# Replacements in a minibinder against a VapC family toxin

The target is a type II toxin-antitoxin system VapC family toxin from Gammaproteobacteria.

Target sequence: MILVDTSVWIDHLRYGDEFFQALLRENICIHPMVIGELACGNLHNRNQLIKLWNGLPSVVVASHEEVMIFLSRNNLAGKGIGYIDAHLLASAIIETDTLLWTVDKRLAEVADSFNLLYDLKYHYGT

Starting binder sequence: SFRRALAAALRRFRRFRRRWRNGDPSELEPIERDLILLILSLGNLDPRSRPRVRAALQRANRLARRARRSGGGDLPEDFEEVFRAYAKAIAAA

A model of the two together, with the target as the first chain:
């Protein structure tokens, strides 16, 4: 599955139906904290988007204490990633066959170090 | 330290397995927590062994979650699979 972060959702919400068609071609999932972060924004078609997100596969959510241990034991402090980013990485590591899709360069570098980065080039080039 | 944490988690699972008959599925929660913490601690392992250890721990965690949710229709088989996944993770580490 492909776990889609907030940055990717924001970019693709601006482009309408093409974004939705691209999503239907992929086996995507969403983190509950990403839904919450997006819901804090000013959403066009809010009820439809929340219904869409709630209908997607979700991932196991690590506890706050588990994420704090994850950050410490992997030396992730100072890498330029936020707390929700750490939650996304933790969930992707716990799940089987789940990659993270992000346009954030720093989150992408950390995800790549775990072999968790979804690379569009590889998936479209085959 | 990772090996020590894994050994401690395996001891906890063996104790649980010995007592499991028609037991309470909620007793798997500490086992799932142990597995999650180990999975989240893999940055301390040699990069070459990390993928095998991760896969084994992920399988064990998935089986434990399934067993807890279902109330254990095939619970004895799920416990043997969890045990094998633990043993495989120890051998790989």
């Amino acid at each position: 599955m492909i776990l889609v972060d907030t940055s990717v959702w924001i970019d693709h919400l601006r482009y309408g139906d093409e974004f939705f068609q691209a999503l239907l071609r992929e086996n995507i999932c969403i983190h509950p904290m990403v839904i919450g972060e997006l819901a804090c924004g000013n959403l066009h078609n809010r009820n439809q988007l929340i219904k869409l997100w709630n209908g997607l596969p979700s991932v196991v959510v690590a506890s706050h204490e588990e994420v704090m241990i994850f950050l410490s034991r992997n030396n992730l402090a100072g890498k330029g990633i936020g707390y929700i980013d750490a939650h996304l990485l933790a969930s992707a590591i716990i799940e089987t066959d789940t990659l993270l899709w992000t346009v954030d360069k720093r989150l992408a570098e950390v995800a790549d170090s775990f072999n968790l980065l979804y690379d569009l080039k590889y998936h479209y080039g085959t | 330290s990772f090996r020590r944490a894994l050994a401690a988690a395996l001891r906890r699972f063996r104790r649980f397995r010995r007592r499991w008959r028609n037991g309470d599925p909620s007793e798997l929660e500490p086992i799932e927590r142990d597995l999650i913490l180990l999975i989240l601690s893999l940055g301390n392992l040699d990069p070459r062994s990390r993928p095998r250890v991760r896969a084994a721990l992920q399988r064990a965690n998935r089986l434990a979650r399934r067993a807890r949710r279902s109330g254990g229709g095939d619970l004895p088989e799920d416990f043997e699979e969890v045990f094998r996944a633990y043993a495989k993770a120890i051998a790989a580490a």

All structures and binding effects here are computed estimates that await experimental confirmation.

## Step 1: I39T+G43Y+R65K

Binder I39 rests on target I93 and I94, G43 makes a backbone hydrogen bond to target N74, and R65 touches target V60. Is I39T+G43Y+R65K a tighter or a looser binder than the start?

Looser, by prediction, so the start remains the running best. No reliable bound structure emerges. Polar threonine may suit the isoleucines poorly, or tyrosine may crowd the interface, but neither effect is isolated.

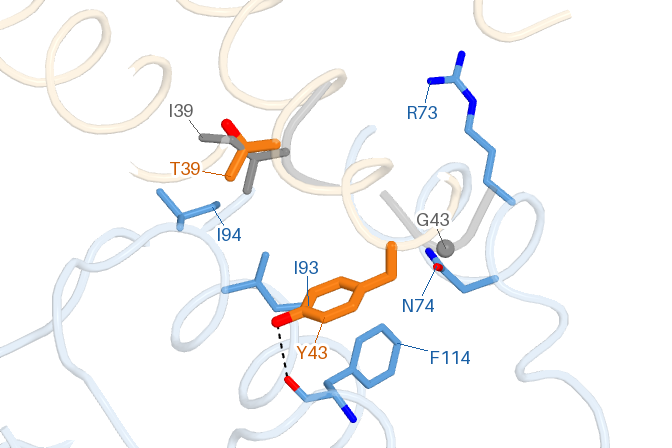
G43Y and I39T, with old side chains gray, new ones orange, and target R73, N74, I93, I94 and F114 blue. Throughout, dashed lines are the polar contacts of just the one model drawn; the text counts only contacts that most of the models share.

## Step 2: D34M

Binder D34, in helix 2, has no steady target contact. Does D34M diminish binding?

No, predicted binding is enhanced, and this becomes the running best. M34 also lacks steady contact, but binder L40 now reaches target I93. The replacement may help indirectly, by changing how the helix sits.

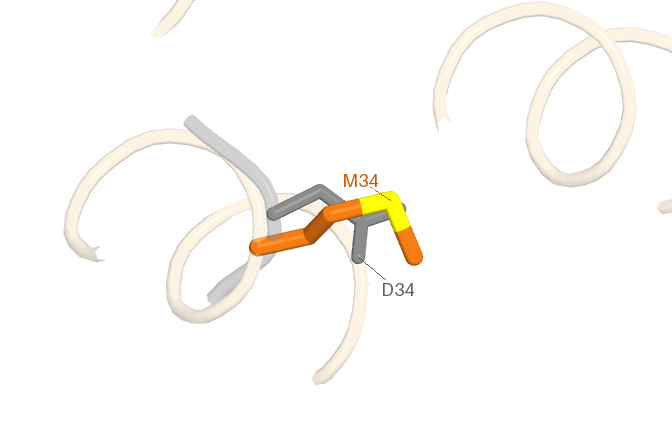
D34M, with no target residue near enough to draw.

## Step 3: I36L+N44K

In helix 2, binder I36 lies against target E66 and I94, while N44 grazes target R73. Should we expect I36L+N44K to improve the binder?

No, expect a steep decline. The complex cannot be modelled with confidence. Leucine's different branching may fit badly, lysine may repel R73, or both.

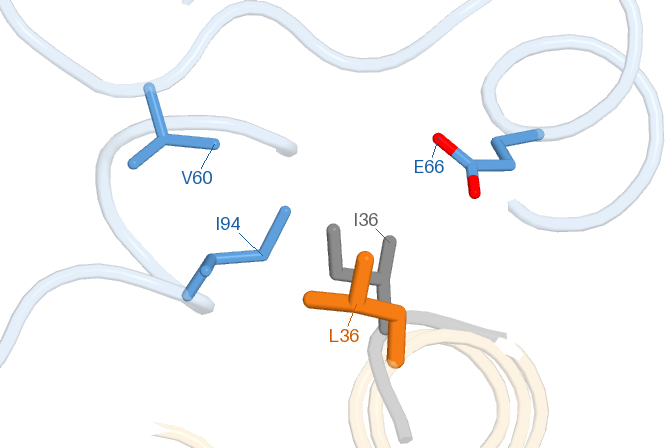
I36L beside target V60, E66 and I94.

## Step 4: R65E

In the running best, R65 of helix 3 touches target V60 and forms a salt bridge with target E95. How does R65E affect the bound state?

The modelled bound state is destabilised. E65 keeps neither contact, probably because reversing the charge turns attraction to E95 into repulsion.

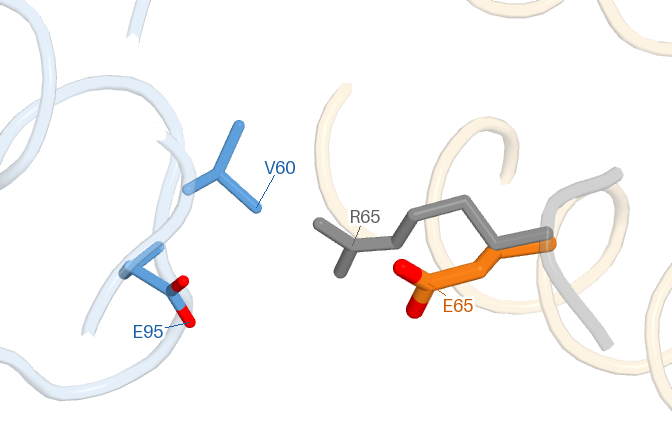
R65E beside target V60 and E95.

## Step 5: L40A

Binder L40 nestles among target E66, F70, A90, I93 and I94, with a backbone hydrogen bond to N74. Does L40A make a better or a worse binder?

A far worse one, by prediction, with no dependable placement on the target. Alanine is probably too small to fill this largely hydrophobic pocket.

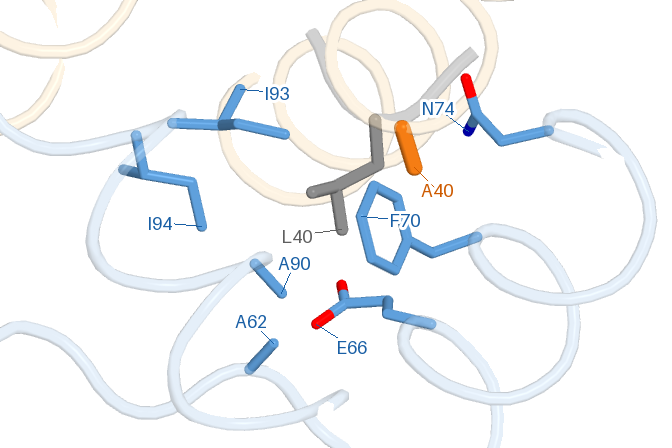
L40A among target E66, F70, A90, I93 and I94.

## Step 6: I39Y

Binder I39, in helix 2, covers target I93 and I94. Relative to the running best, is I39Y tighter or looser?

Much looser, the computation suggests. The binder's position becomes uncertain, perhaps because a large aromatic ring cannot fit where a compact, branched side chain did.

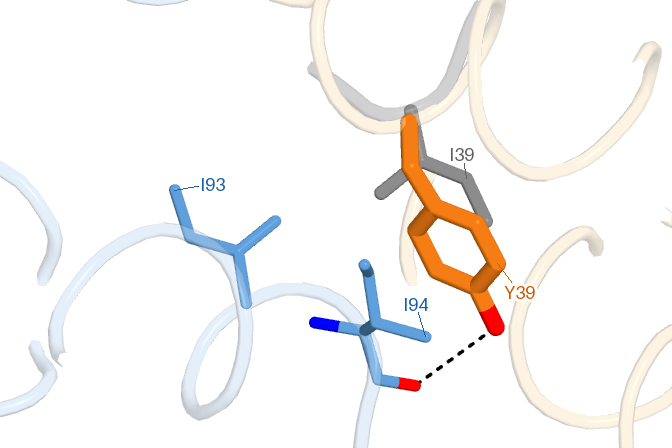
I39Y beside target I93 and I94.

## Step 7: I39V+N44D+R65N

Binder I39 meets target I93 and I94, N44 brushes target R73, and R65 engages target V60 and E95. Does I39V+N44D+R65N diminish binding?

Yes, predicted binding is greatly diminished, and no trustworthy complex results. Valine offers less hydrophobic surface and asparagine cannot form a salt bridge, though each replacement's share of the loss is unknown.

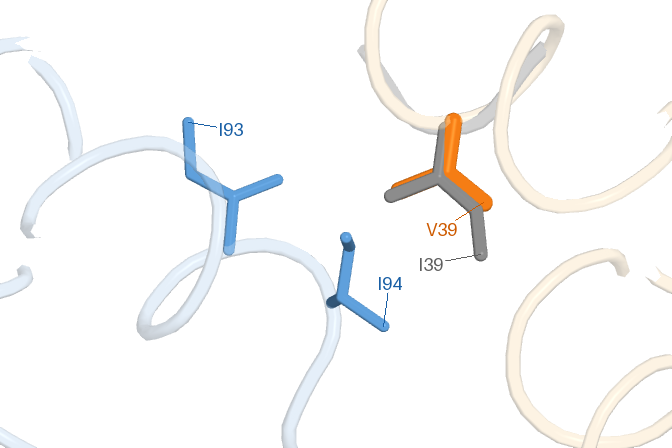
I39V beside target I93 and I94.

## Step 8: L40T+N44F

Binder L40 fills the pocket around target F70 and A90, while N44 only skims target R73. If we introduce L40T+N44F, should the binder improve?

No, a large decline is expected, with no clear binding arrangement. Threonine, like alanine, probably underfills the pocket, and it brings a hydroxyl into oily surroundings. Binder F44 may also contribute.

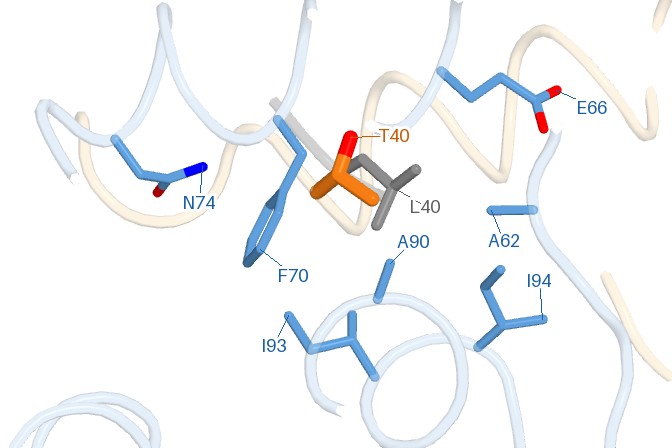
L40T among target E66, F70, A90, I93 and I94.

## Step 9: A9L+M34D+D78R

Binder A9, M34 and D78, in helices 1, 2 and 4, have no lasting target contacts. What does A9L+M34D+D78R do to the bound state?

It is strongly destabilised in the prediction. The new residues make no steady contact either, and binder Q58 gains packing against target T96, so the contacts do not explain the loss. Undoing the helpful D34M may account for part of it.

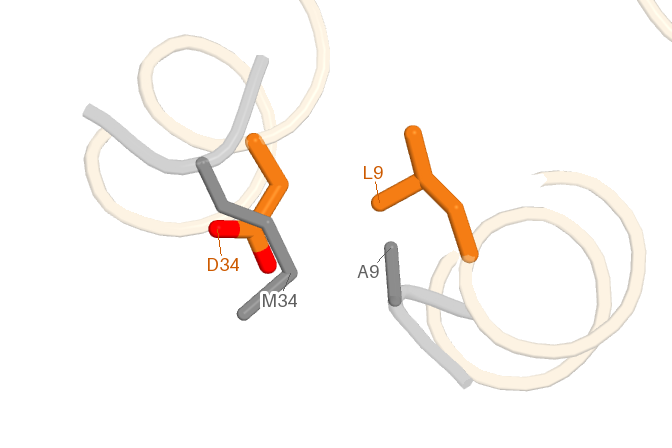
A9L and M34D, with no target residue near enough to draw.

## Step 10: L37V+N44E

In helix 2, binder L37 leans on target E66 and I69, and N44 hardly reaches target R73. Does L37V+N44E give a better or a worse binder?

A better one, by prediction, and both replacements enter the running best. E44 lies along R73 and forms a salt bridge with it. V37 keeps only I69, and binder L40 loses target I93. The new charge pair plausibly outweighs the lost packing, although neither replacement is tested alone.

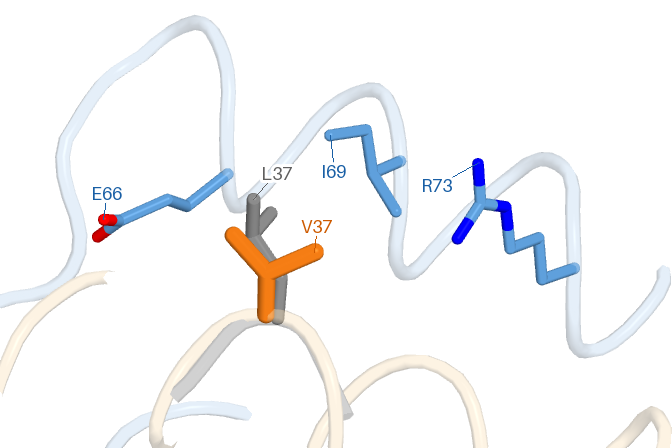
L37V beside target E66, I69 and R73.

## Step 11: R33F

Binder R33, in helix 2, forms a salt bridge with target E66. Is R33F tighter or looser than the running best?

It is predicted to be much looser, and no convincing bound structure is found. Phenylalanine cannot pair with the acidic E66, which suggests that this bridge helps anchor the helix.

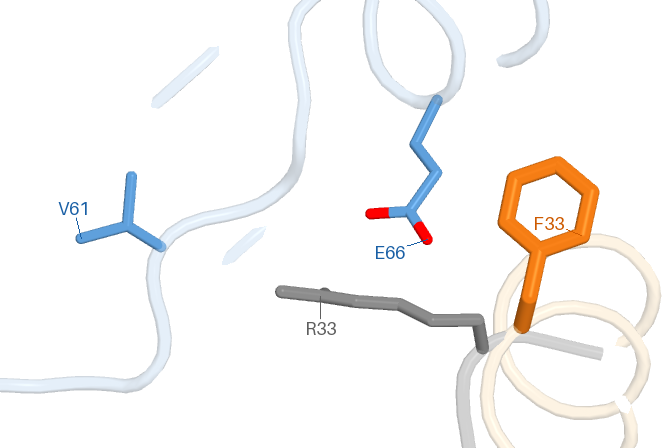
R33F beside target V61 and E66.

## Step 12: I39E

Binder I39 sits against target I93 and I94. Is binding diminished in the I39E variant?

Yes, computed binding falls sharply, leaving the binder's placement unresolved. A likely cause is the cost of burying a charge against two nonpolar side chains.

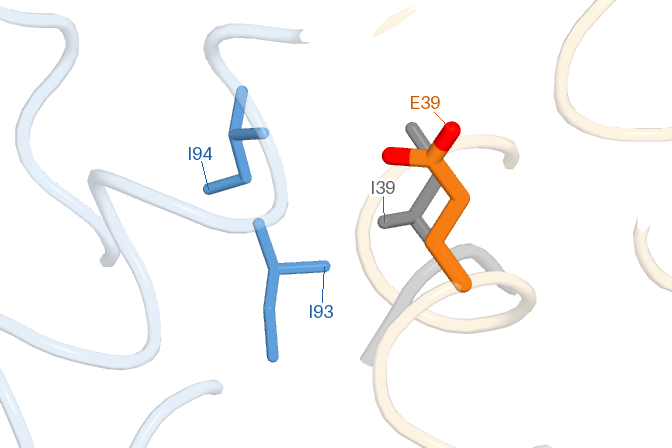
I39E beside target I93 and I94.

## Step 13: A8H+N61H+A64V

Binder N61, in helix 3, grazes target I94, while binder A8 and A64 have no steady target partners. Should we expect A8H+N61H+A64V to improve the binder?

Yes, improvement is expected, and all three join the running best. H61 now packs against I94, whereas H8 and V64 gain no contact. The broad histidine ring may explain the benefit, but indirect help from the others remains possible.

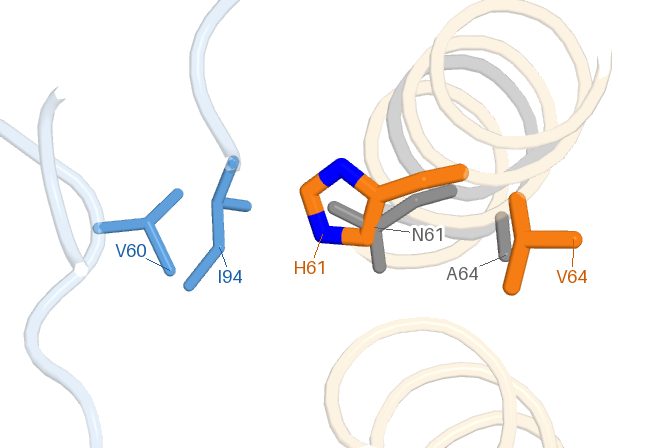
N61H and A64V beside target V60 and I94.

## Step 14: S41Y+R54K

Binder S41 hydrogen-bonds to target R73. Binder R54, in helix 3, rests on target I93 and hydrogen-bonds to the backbone of target F114. How would you characterise the impact of S41Y+R54K?

The modelled bound state is greatly destabilised. Y41 keeps the hydrogen bond and packs against R73, but K54 only brushes target I93 and L116, and binder G43 loses its backbone bond to target N74. Lysine may lack arginine's reach, and tyrosine may displace helix 2.

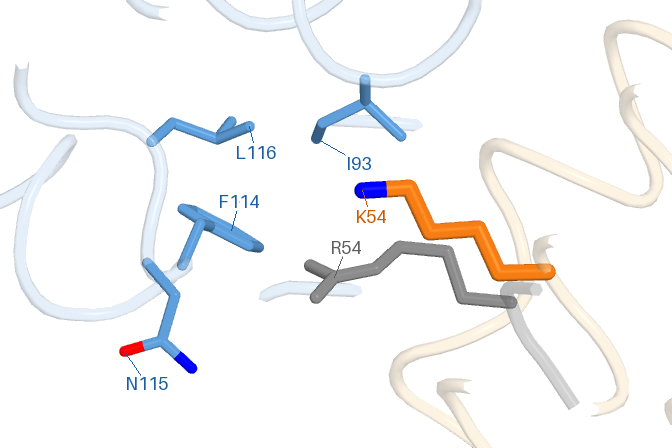
R54K beside target I93, F114, N115 and L116.

## Step 15: A55R

Binder A55, in helix 3, makes no persistent target contact. Does A55R make a better or a worse binder?

Neither; predicted binding stays comparable, and the running best keeps alanine. R55 finds no steady partner, which probably explains the lack of effect.

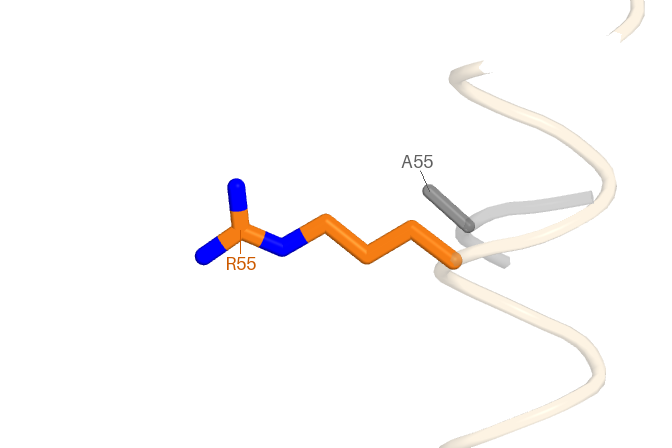
A55R, with no target residue near enough to draw.

## Step 16: H61V+Y86F

Binder H61 lies on target I94, while binder Y86, in helix 4, has no steady target contact. Is H61V+Y86F tighter or looser?

Much looser, by prediction. Neither new residue holds a target contact. Valine seems too short to reach I94, though losing the tyrosine hydroxyl could also disturb the binder's fold.

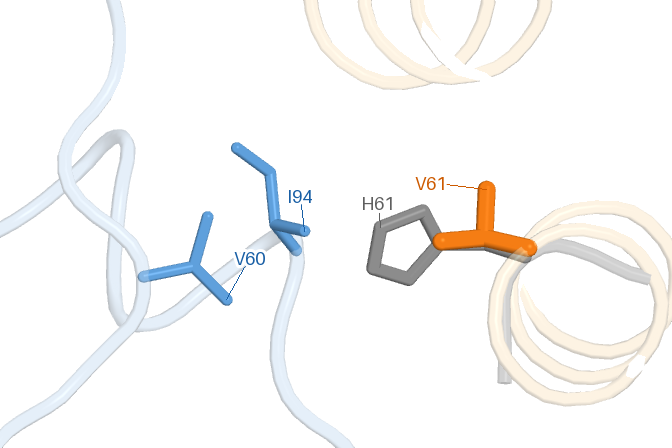
H61V beside target V60 and I94.

## Step 17: F16I+I39L+D78V

Binder I39 presses on target I93 and I94, while binder F16 and D78 lack steady target contacts. Does F16I+I39L+D78V diminish binding?

Yes, predicted binding is greatly diminished. L39 only skims the two isoleucines, and binder R54 loses its packing on I93. Shape appears to matter at position 39, although I16 and V78, still without target contacts, may harm the fold.

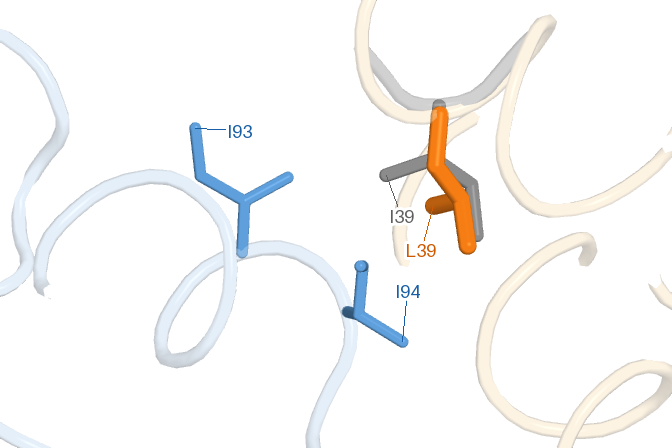
I39L beside target I93 and I94.

## The overall best: A8H+D34M+L37V+N44E+N61H+A64V

This design combines steps 2, 10 and 13. It is predicted to bind far better than the start, and its interface is modelled with confidence.

Final sequence: SFRRALAHALRRFRRFRRRWRNGDPSELEPIERMLIVLILSLGELDPRSRPRVRAALQRAHRLVRRARRSGGGDLPEDFEEVFRAYAKAIAAA

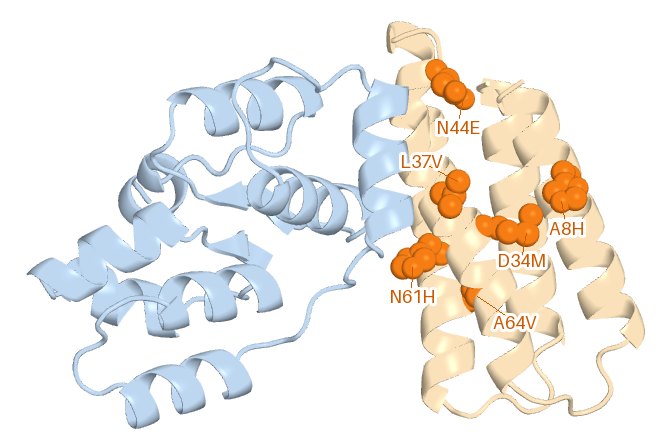
The final complex, with the target pale blue, the binder pale orange and side chains that differ from the start as orange spheres.

## What this target wants from a binder

The predictions favor a hydrophobic centre on binder helix 2, with I36, I39 and L40 covering the patch formed by target F70, A90, I93 and I94. Position 40 appears to need leucine's bulk. Every variant that replaces I39 fares worse, though only tyrosine and glutamate are tested alone. At position 37, valine suffices to touch target I69.

Around this centre, they favor complementary charges: binder R33 against target E66, binder E44 against target R73, and binder R65 near target V60 and E95, although its salt bridge is absent from the final model. The best design keeps small residues at S41 and G43, which hydrogen-bond to target R73 and N74. On binder helix 3, R54 and Q58 bond to the target's backbone, and H61 lays a ring on target I94. Methionine is preferred to aspartate at binder position 34, even without steady contact.

The predictions argue against shrinking binder L40, putting a ring or a charge at 39, removing the positive charge at 33 or reversing it at 65, and assuming that replacements outside the interface are harmless.